User: What chemical problem does this site on the UPF0102 protein ENW30_01265, from Bacteria candidate phyla, pose for a minibinder?

Target: MGCERKNTGEAGEKLAADYLKKHSFKIIAQNYKTKIGEIDILAQQKNDIVVIEVKTKSTNQFGEGFEMVNFFKRQKLLQLAKLIQIKYPDKTIRIDVVSVNTSQNPPEIKHFENAVED

Starting binder: VPPEDMTAEQVYELYKRFLAGELDDGFELLREAIARISEEDRERLRRAYPDDALAKEFVELAEEAARRQ

The two are predicted to dock like this:
């Protein structure tokens, strides 16, 4: 379970990055490590700097469970966005979620803009 | 304390509290103050704490914030 999730996560992050590039995002960094935590993808869209959390699924068993299970992750993402705001004081910072379902061929990608708000 | 009256060392202490999750209402003060740290003060802080990796990261962040004002 853990090993499968790690491997699926790396494939999902690559798919998410490719999707974002096709939709006019400029990738600033992937797996951006900070003292607060790691950002899966940091990107720019127009005047926005976008903190992107990638959720990868390898089964079709799940609905939209990320709100309940991710309370602590939401708080961490909000703190990460504040750190990014210090680095980019002239930009709007937002948090998106990209969901990648690899159990389908082709993989299903859903992009949720402003998915985490204060 | 107004952001223009904070020393670079005081701003660094505020940043450390932010990283520790101990800064509730002070984020806007931190954001404003870090961007106002002068190049002279950034260099002074770098020289004062040459073996402090966190201070080095802080100075780099402050340089980015000032450059992007």
């Amino acid at each position: 379970m853990g090993c499968e999730r790690k491997n699926t996560g790396e494939a999902g992050e690559k798919l998410a990055a490719d999707y974002l590039k096709k939709h006019s995002f400029k990738i600033i960094a992937q797996n951006y490590k900070t003292k607060i935590g790691e950002i899966d993808i940091l990107a720019q869209q127009k005047n926005d700097i976008v903190v992107i959390e990638v959720k990868t699924k390898s089964t079709n068993q799940f609905g939209e469970g990320f709100e309940m299970v991710n309370f602590f992750k939401r708080q961490k993402l909000l703190q990460l966005a504040k750190l990014i705001q210090i680095k980019y004081p002239d930009k709007t910072i937002r948090i998106d979620v990209v969901s990648v379902n690899t159990s389908q061929n082709p993989p299903e990608i859903k992009h949720f803009e402003n998915a985490v708000e204060d | 304390v107004p952001p223009e009256d904070m020393t670079a060392e005081q701003v660094y202490e505020l940043y450390k509290r932010f990283l520790a999750g101990e800064l509730d209402d002070g984020f806007e003060l931190l954001r404003e103050a870090i961007a106002r740290i002068s190049e002279e003060d950034r260099e002074r802080l770098r020289r004062a704490y040459p073996d402090d990796a966190l201070a080095k990261e802080f100075v780099e962040l402050a340089e980015e914030a000032a450059r992007r004002q």

Advisor: It mixes greasy side chains with positive charges. A target helix presents Leu83 and Ile86 among Gln79, Lys82, Gln85 and Lys87, while nearby loops add Lys35, Ile36, Tyr88 and Pro89. A binder has to cover the hydrocarbon while leaving the polar groups with partners or water. All structures and binding changes here are computed predictions, not measurements.

User: What happens with F18L and L30F in the binder?

Advisor: The variant scores far below the starting design. Phe18, in binder helix 1, lies against target Ile36, Gln79, Lys82 and Leu83, while Leu30, in helix 2, meets Ile86. The variant has no reliable placement, so shrinking one and enlarging the other may spoil the fit.

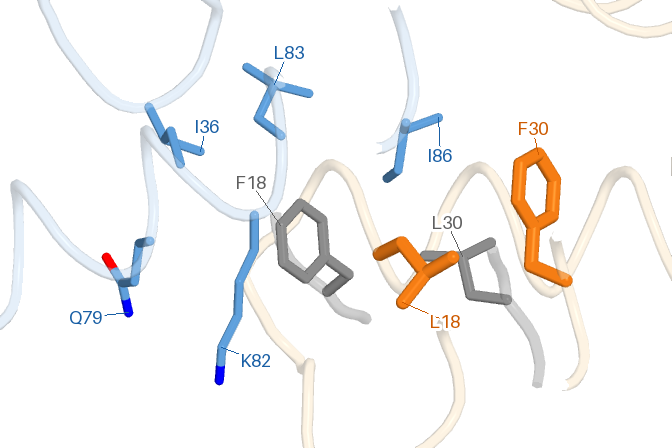
F18L and L30F near target Ile36, Leu83 and Ile86, with old side chains gray, new ones orange and target residues blue. Only one of the repeated predictions is pictured each time, with dashes for its possible hydrogen bonds; the text goes by what most predictions agree on, which may be fewer bonds.

User: And F27Q with E57Y?

Advisor: This pair is expected to reduce affinity sharply. Binder Phe27, in helix 2, covers target Lys82, Gln85 and Ile86, and Glu57, in helix 4, forms a salt bridge with target Lys35. The mutations remove a hydrophobic ring and a complementary charge, and no dependable complex emerges.

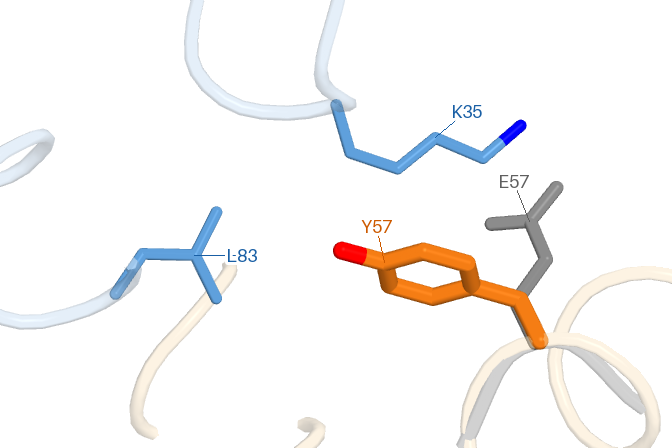
E57Y near target Lys35 and Leu83, overlaid on the earlier pose.

User: What about L30A and R31K?

Advisor: They score far below the start, with the binding mode uncertain. Alanine probably cannot reach target Ile86 as Leu30 does. Neighboring binder Arg31 only grazes target Gln85 and Pro89 here, but its share cannot be separated.

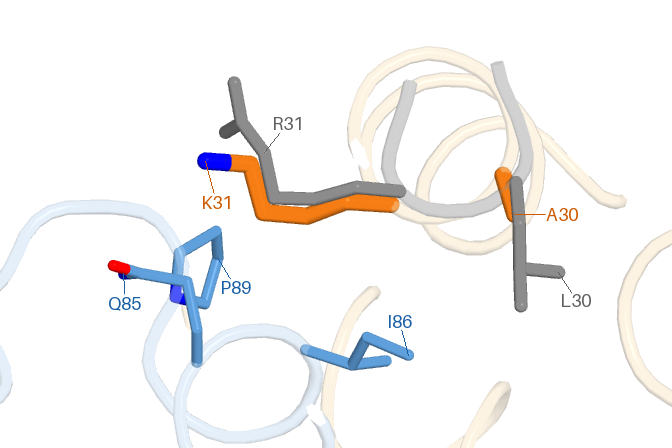
R31K and L30A near target Gln85, Ile86 and Pro89.

User: Suppose helix 4 takes L61I, E64P, A65V and R68K.

Advisor: That is expected to reduce affinity. Binder Ile61 still meets target Ile86 and Lys87, but positions 64, 65 and 68 make no lasting contact. Among the losses is Arg68's hydrogen bond to the target Lys87 backbone. Proline lacks a backbone NH and may distort the helix.

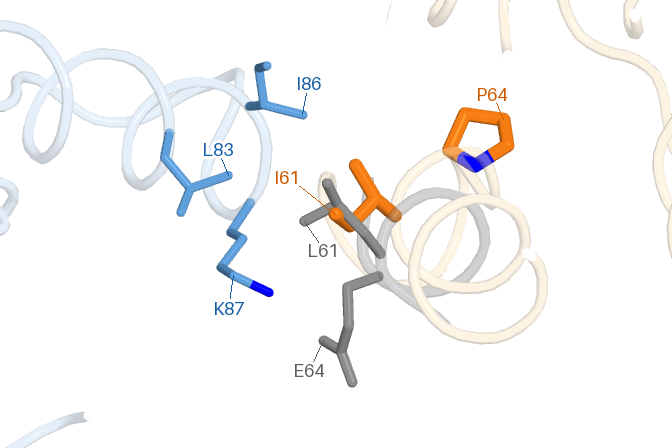
L61I and E64P near target Leu83, Ile86 and Lys87.

User: How do F18Q and L61E fare?

Advisor: Far below the start is where they score, and the binder cannot be placed with confidence. Both replace hydrophobic side chains with polar ones, plausibly leaving target Leu83 and Ile86 poorly covered.

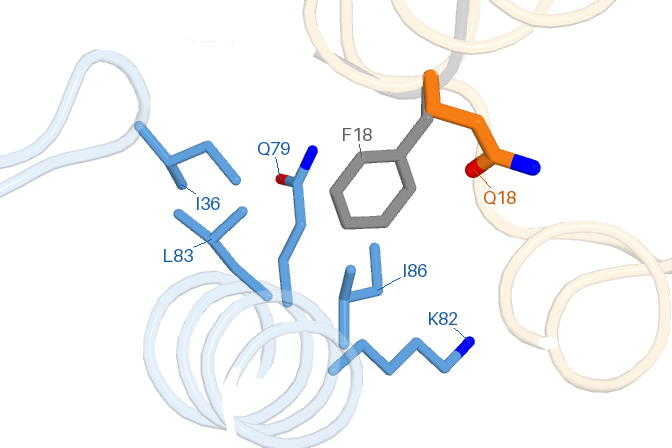
F18Q near target Ile36, Lys82 and Leu83, overlaid on the earlier pose.

User: What do L54Q and R68M do?

Advisor: They are expected to reduce affinity greatly. In binder helix 4, Gln54 loses leucine's contact with target Lys35. Met68 still reaches target Pro89, but gives up Tyr88 and the hydrogen bond to the Lys87 backbone, which methionine's side chain cannot donate.

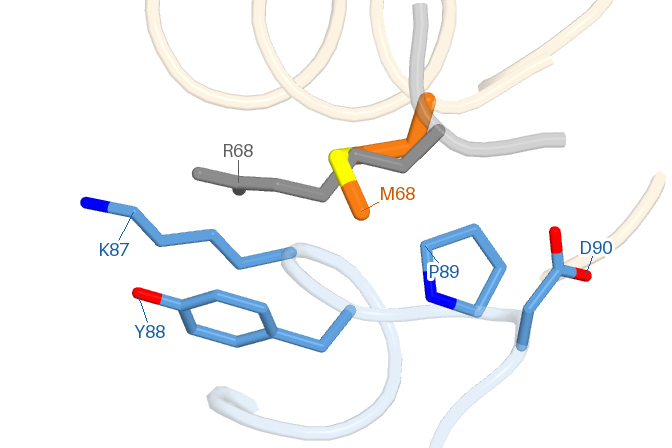
R68M near target Lys87, Tyr88 and Pro89.

User: And E63R with R68N?

Advisor: This variant scores above the start and becomes the best design so far, so both mutations carry forward. Binder Asn68 keeps the hydrogen bond to the target Lys87 backbone and the contact with Tyr88, without placing a positive charge beside that lysine. Relieved repulsion is a plausible reason. Position 63 stays off the target, though it could contribute indirectly.

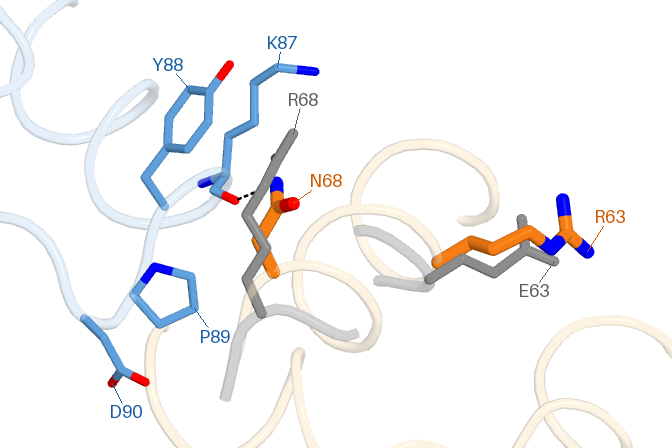
R68N and E63R with target Lys87, Tyr88, Pro89 and Asp90.

User: On that background, what about F27W and R31Q?

Advisor: The pair scores far below the best design so far. In that design, binder Arg31 rests against target Gln85 and hydrogen-bonds to the Pro89 backbone, whereas Gln31 only brushes Gln85. Trp27 keeps phenylalanine's partners, but binder Leu30 loses target Ile86, perhaps displaced by the larger ring.

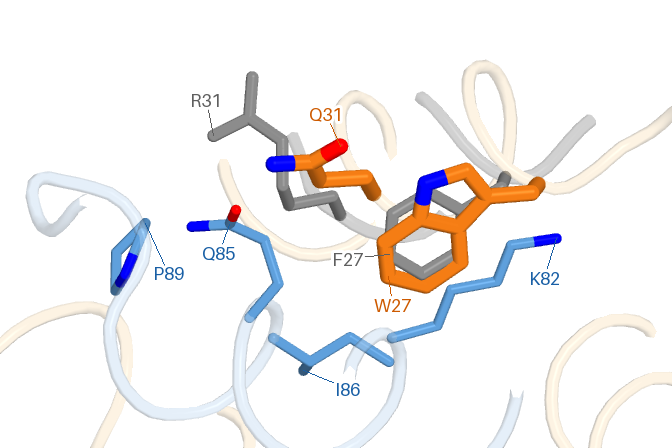
F27W and R31Q near target Lys82, Gln85, Ile86 and Pro89.

User: What of F27M with L30F?

Advisor: Together they are expected to reduce affinity substantially. Binder Met27 holds target Lys82 and Ile86 but loses Gln85, while Phe30 still meets Ile86. Farther away, binder Leu54 leaves target Lys35 and Leu61 gains Leu83, among other shifts, suggesting that the binder sits differently.

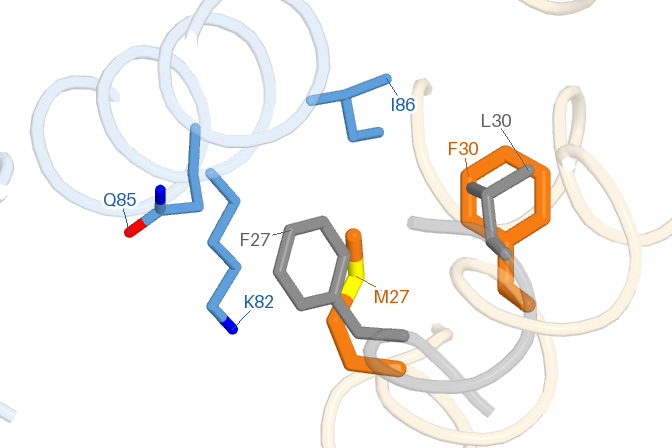
F27M and L30F near target Lys82, Gln85 and Ile86.

User: How about R31I and E57Q?

Advisor: They score far below the best design so far, without a trustworthy bound structure. Isoleucine cannot supply binder Arg31's hydrogen bond to target Pro89, and glutamine lacks the charge that pairs Glu57 with target Lys35. Either loss could matter.

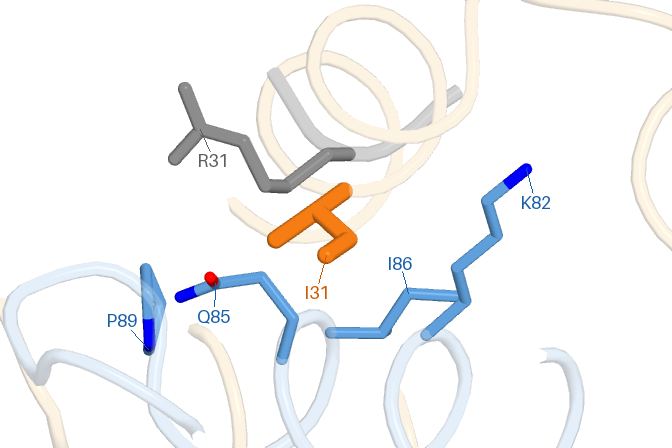
R31I near target Gln85 and Pro89, overlaid on the earlier pose.

User: What comes of Y15F and E64F?

Advisor: The combination is expected to reduce affinity. In binder helix 1, Phe15 sits more firmly against target Leu83 than tyrosine does. Phe64 touches target Lys87 and Tyr88, but sacrifices the salt bridge Glu64 now makes with Lys87, and binder Asn68 loses Tyr88. The added hydrophobic contact apparently does not compensate.

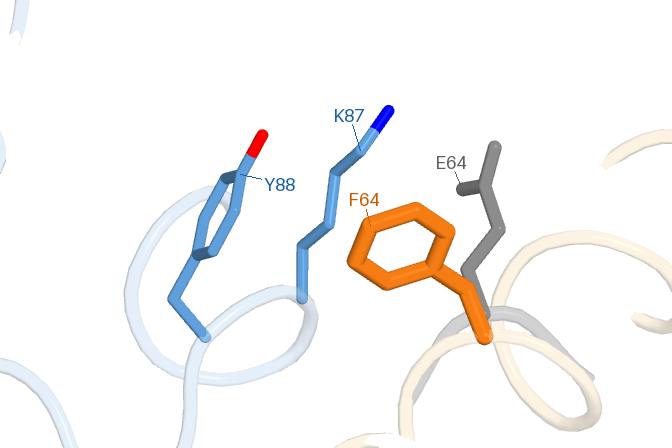
E64F near target Lys87 and Tyr88.

User: And F18I with L61Q?

Advisor: This scores far below the best design so far, and where it would bind is unclear. Isoleucine remains hydrophobic but probably cannot span target Ile36, Lys82 and Leu83 as binder Phe18 does. Gln61 also brings an amide where leucine meets target Ile86.

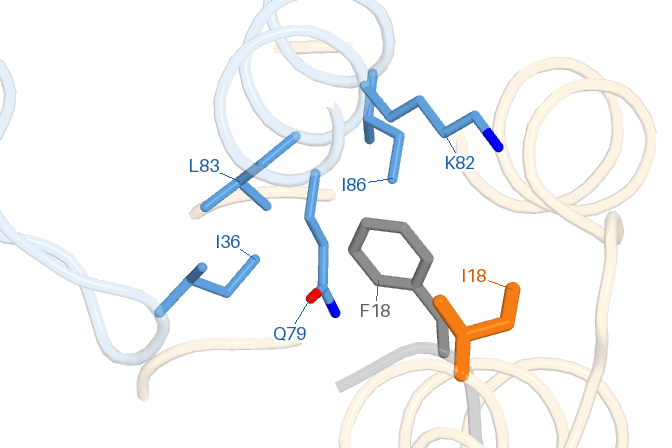
F18I near target Ile36, Lys82 and Leu83, overlaid on the earlier pose.

User: What if F27D and L61D come together?

Advisor: They are expected to reduce affinity severely, and no credible arrangement is found. Although both binder positions adjoin target lysines, both also cover Ile86. Burying carboxylates against that hydrocarbon likely costs more than the nearby charges repay.

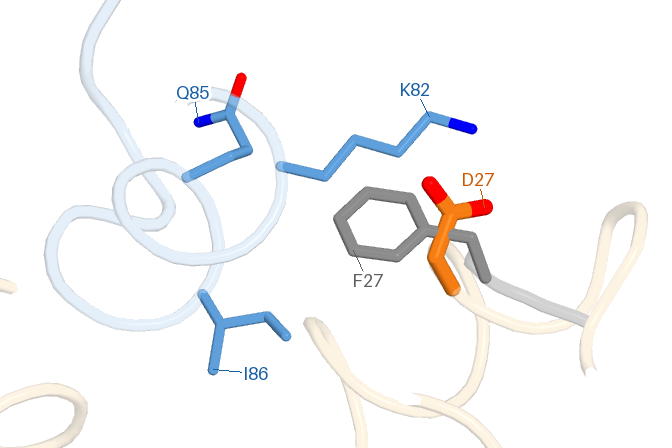
F27D near target Lys82, Gln85 and Ile86.

User: What about F18L, F27M, R31Y and L61S?

Advisor: The set scores far below the best design so far, with no well-defined complex. It removes the binder's rings around target Lys82, the arginine that reaches Pro89 and the leucine beside Ile86, so no single cause can be picked out.

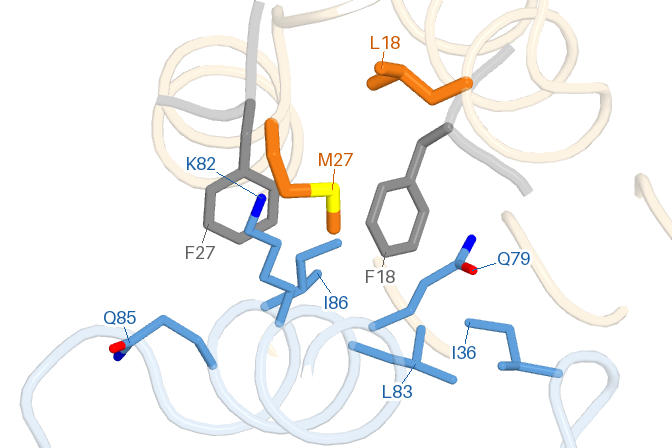
F18L and F27M near target Ile36, Lys82, Leu83 and Ile86, overlaid on the earlier pose.

User: How do L19I and A65V compare?

Advisor: They score below the best design so far. Binder Ile19 preserves leucine's contact with target Ile36 and its backbone hydrogen bond to Gln79. Val65 gains a firmer contact with target Ile86, while binder Asn68 loses Tyr88. The contacts explain little, though both new residues are beta-branched, which helices tend to disfavor.

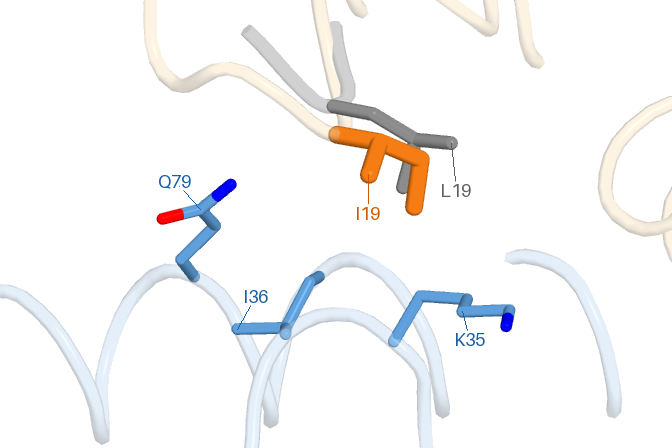
L19I near target Lys35, Ile36 and Gln79.

User: And I34V with E64D?

Advisor: These are expected to enhance affinity, and both join the best design so far. Each trims one carbon. Val34, in binder helix 2, still touches target Ile86, and Asp64 keeps the salt bridge to Lys87 with less side-chain contact. Binder Leu19 loses its hydrogen bond to target Gln79, so the contacts do not account for the gain.

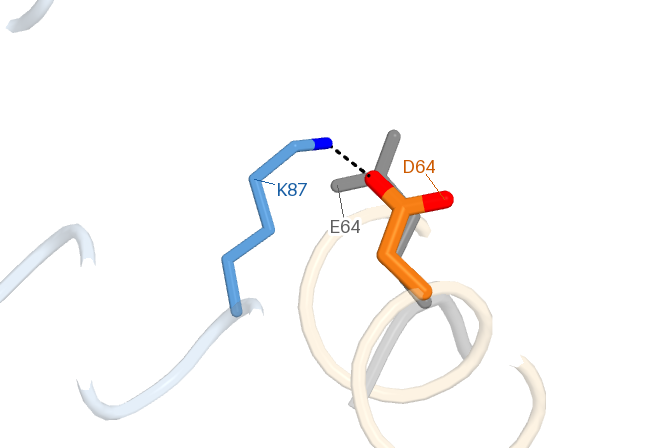
E64D beside target Lys87.

User: From there, what do F18M and L61N do?

Advisor: A large drop puts their score below the best design so far. Binder Met18 retains target Lys82 and the backbone hydrogen bond to Gln79, but loses Ile36, Leu83 and Ile86. Asn61 hydrogen-bonds to target Lys87 yet also leaves Ile86, and binder Glu57 loses its salt bridge. The uncovered hydrophobic patch is a likely cost.

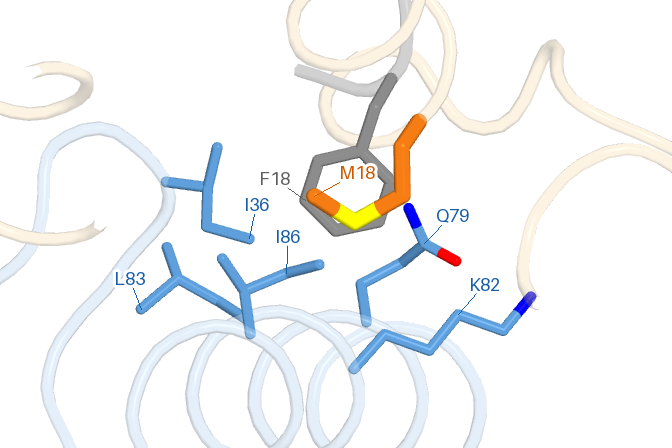
F18M near target Ile36, Lys82, Leu83 and Ile86.

User: What about Y12L, E22R, E57D and L61T?

Advisor: This variant is expected to enhance affinity, and all four mutations enter the best design so far. Binder Thr61 hydrogen-bonds to target Lys87 while staying against Ile86, as suits a side chain with both a hydroxyl and a methyl. Asp57 touches target Lys35 without the salt bridge, and binder Leu54 loses that lysine. Positions 12 and 22 stay clear of the target. Threonine is an appealing explanation, but it is not tested alone.

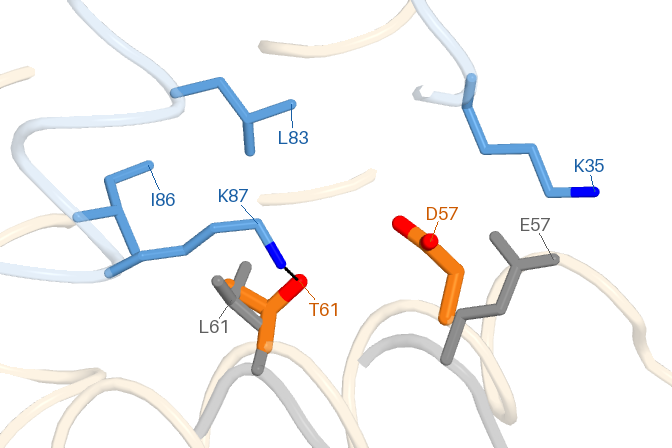
L61T and E57D near target Lys35, Leu83, Ile86 and Lys87.

User: And F27I with A53S?

Advisor: It scores about level with the best design so far, so neither mutation is kept. Binder Ile27 retains only target Lys82, and Thr61 loses Ile86. However, binder Arg31 picks up Ile86 and Leu54 regains target Lys35, perhaps compensating. Ser53, like alanine, only skims that lysine.

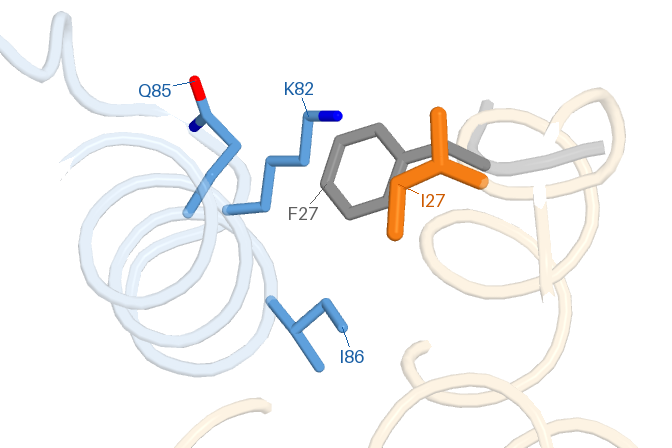
F27I near target Lys82, Gln85 and Ile86.

User: Which design is best overall?

Advisor: The one carrying Y12L, E22R, I34V, E57D, L61T, E63R, E64D and R68N. It scores far above the start, and its interface is predicted with confidence.

Final binder: VPPEDMTAEQVLELYKRFLAGRLDDGFELLREAVARISEEDRERLRRAYPDDALAKDFVETARDAARNQ

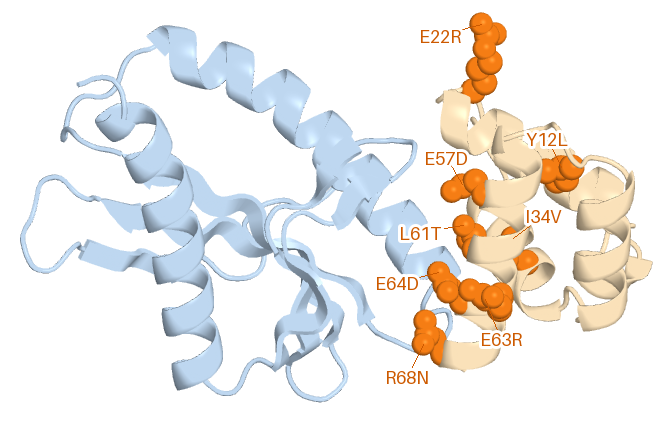
The final complex, with the target pale blue, the binder pale orange and side chains that differ from the start as orange spheres.

User: What does this target want from a binder?

Advisor: The predictions favor hydrophobic cover over target Ile36, Leu83 and Ile86, ringed by polar partners. Since mutations always come in groups, each preference is an inference.

Binder Phe18 spans that patch, and every variant replacing it scores far lower. Tyr15 and Leu19 flank it, while Leu30 and Val34 meet target Ile86. Position 27 suits phenylalanine, with isoleucine tolerated in one variant.

At the rim, the predictions favor binder Arg31 reaching the target Pro89 backbone and an acidic residue at 57 near target Lys35, though a salt bridge there is dispensable. Around target Lys87, they favor Thr61 for both hydrophobic contact and a hydrogen bond, Asp64 for charge pairing, and Asn68 as a neutral donor to the backbone.

They argue against resizing binder Leu30, putting acids or amides at 27 or 61, placing proline or phenylalanine at 64, enlarging Ala65 to valine, and giving up the hydrogen bond at 68.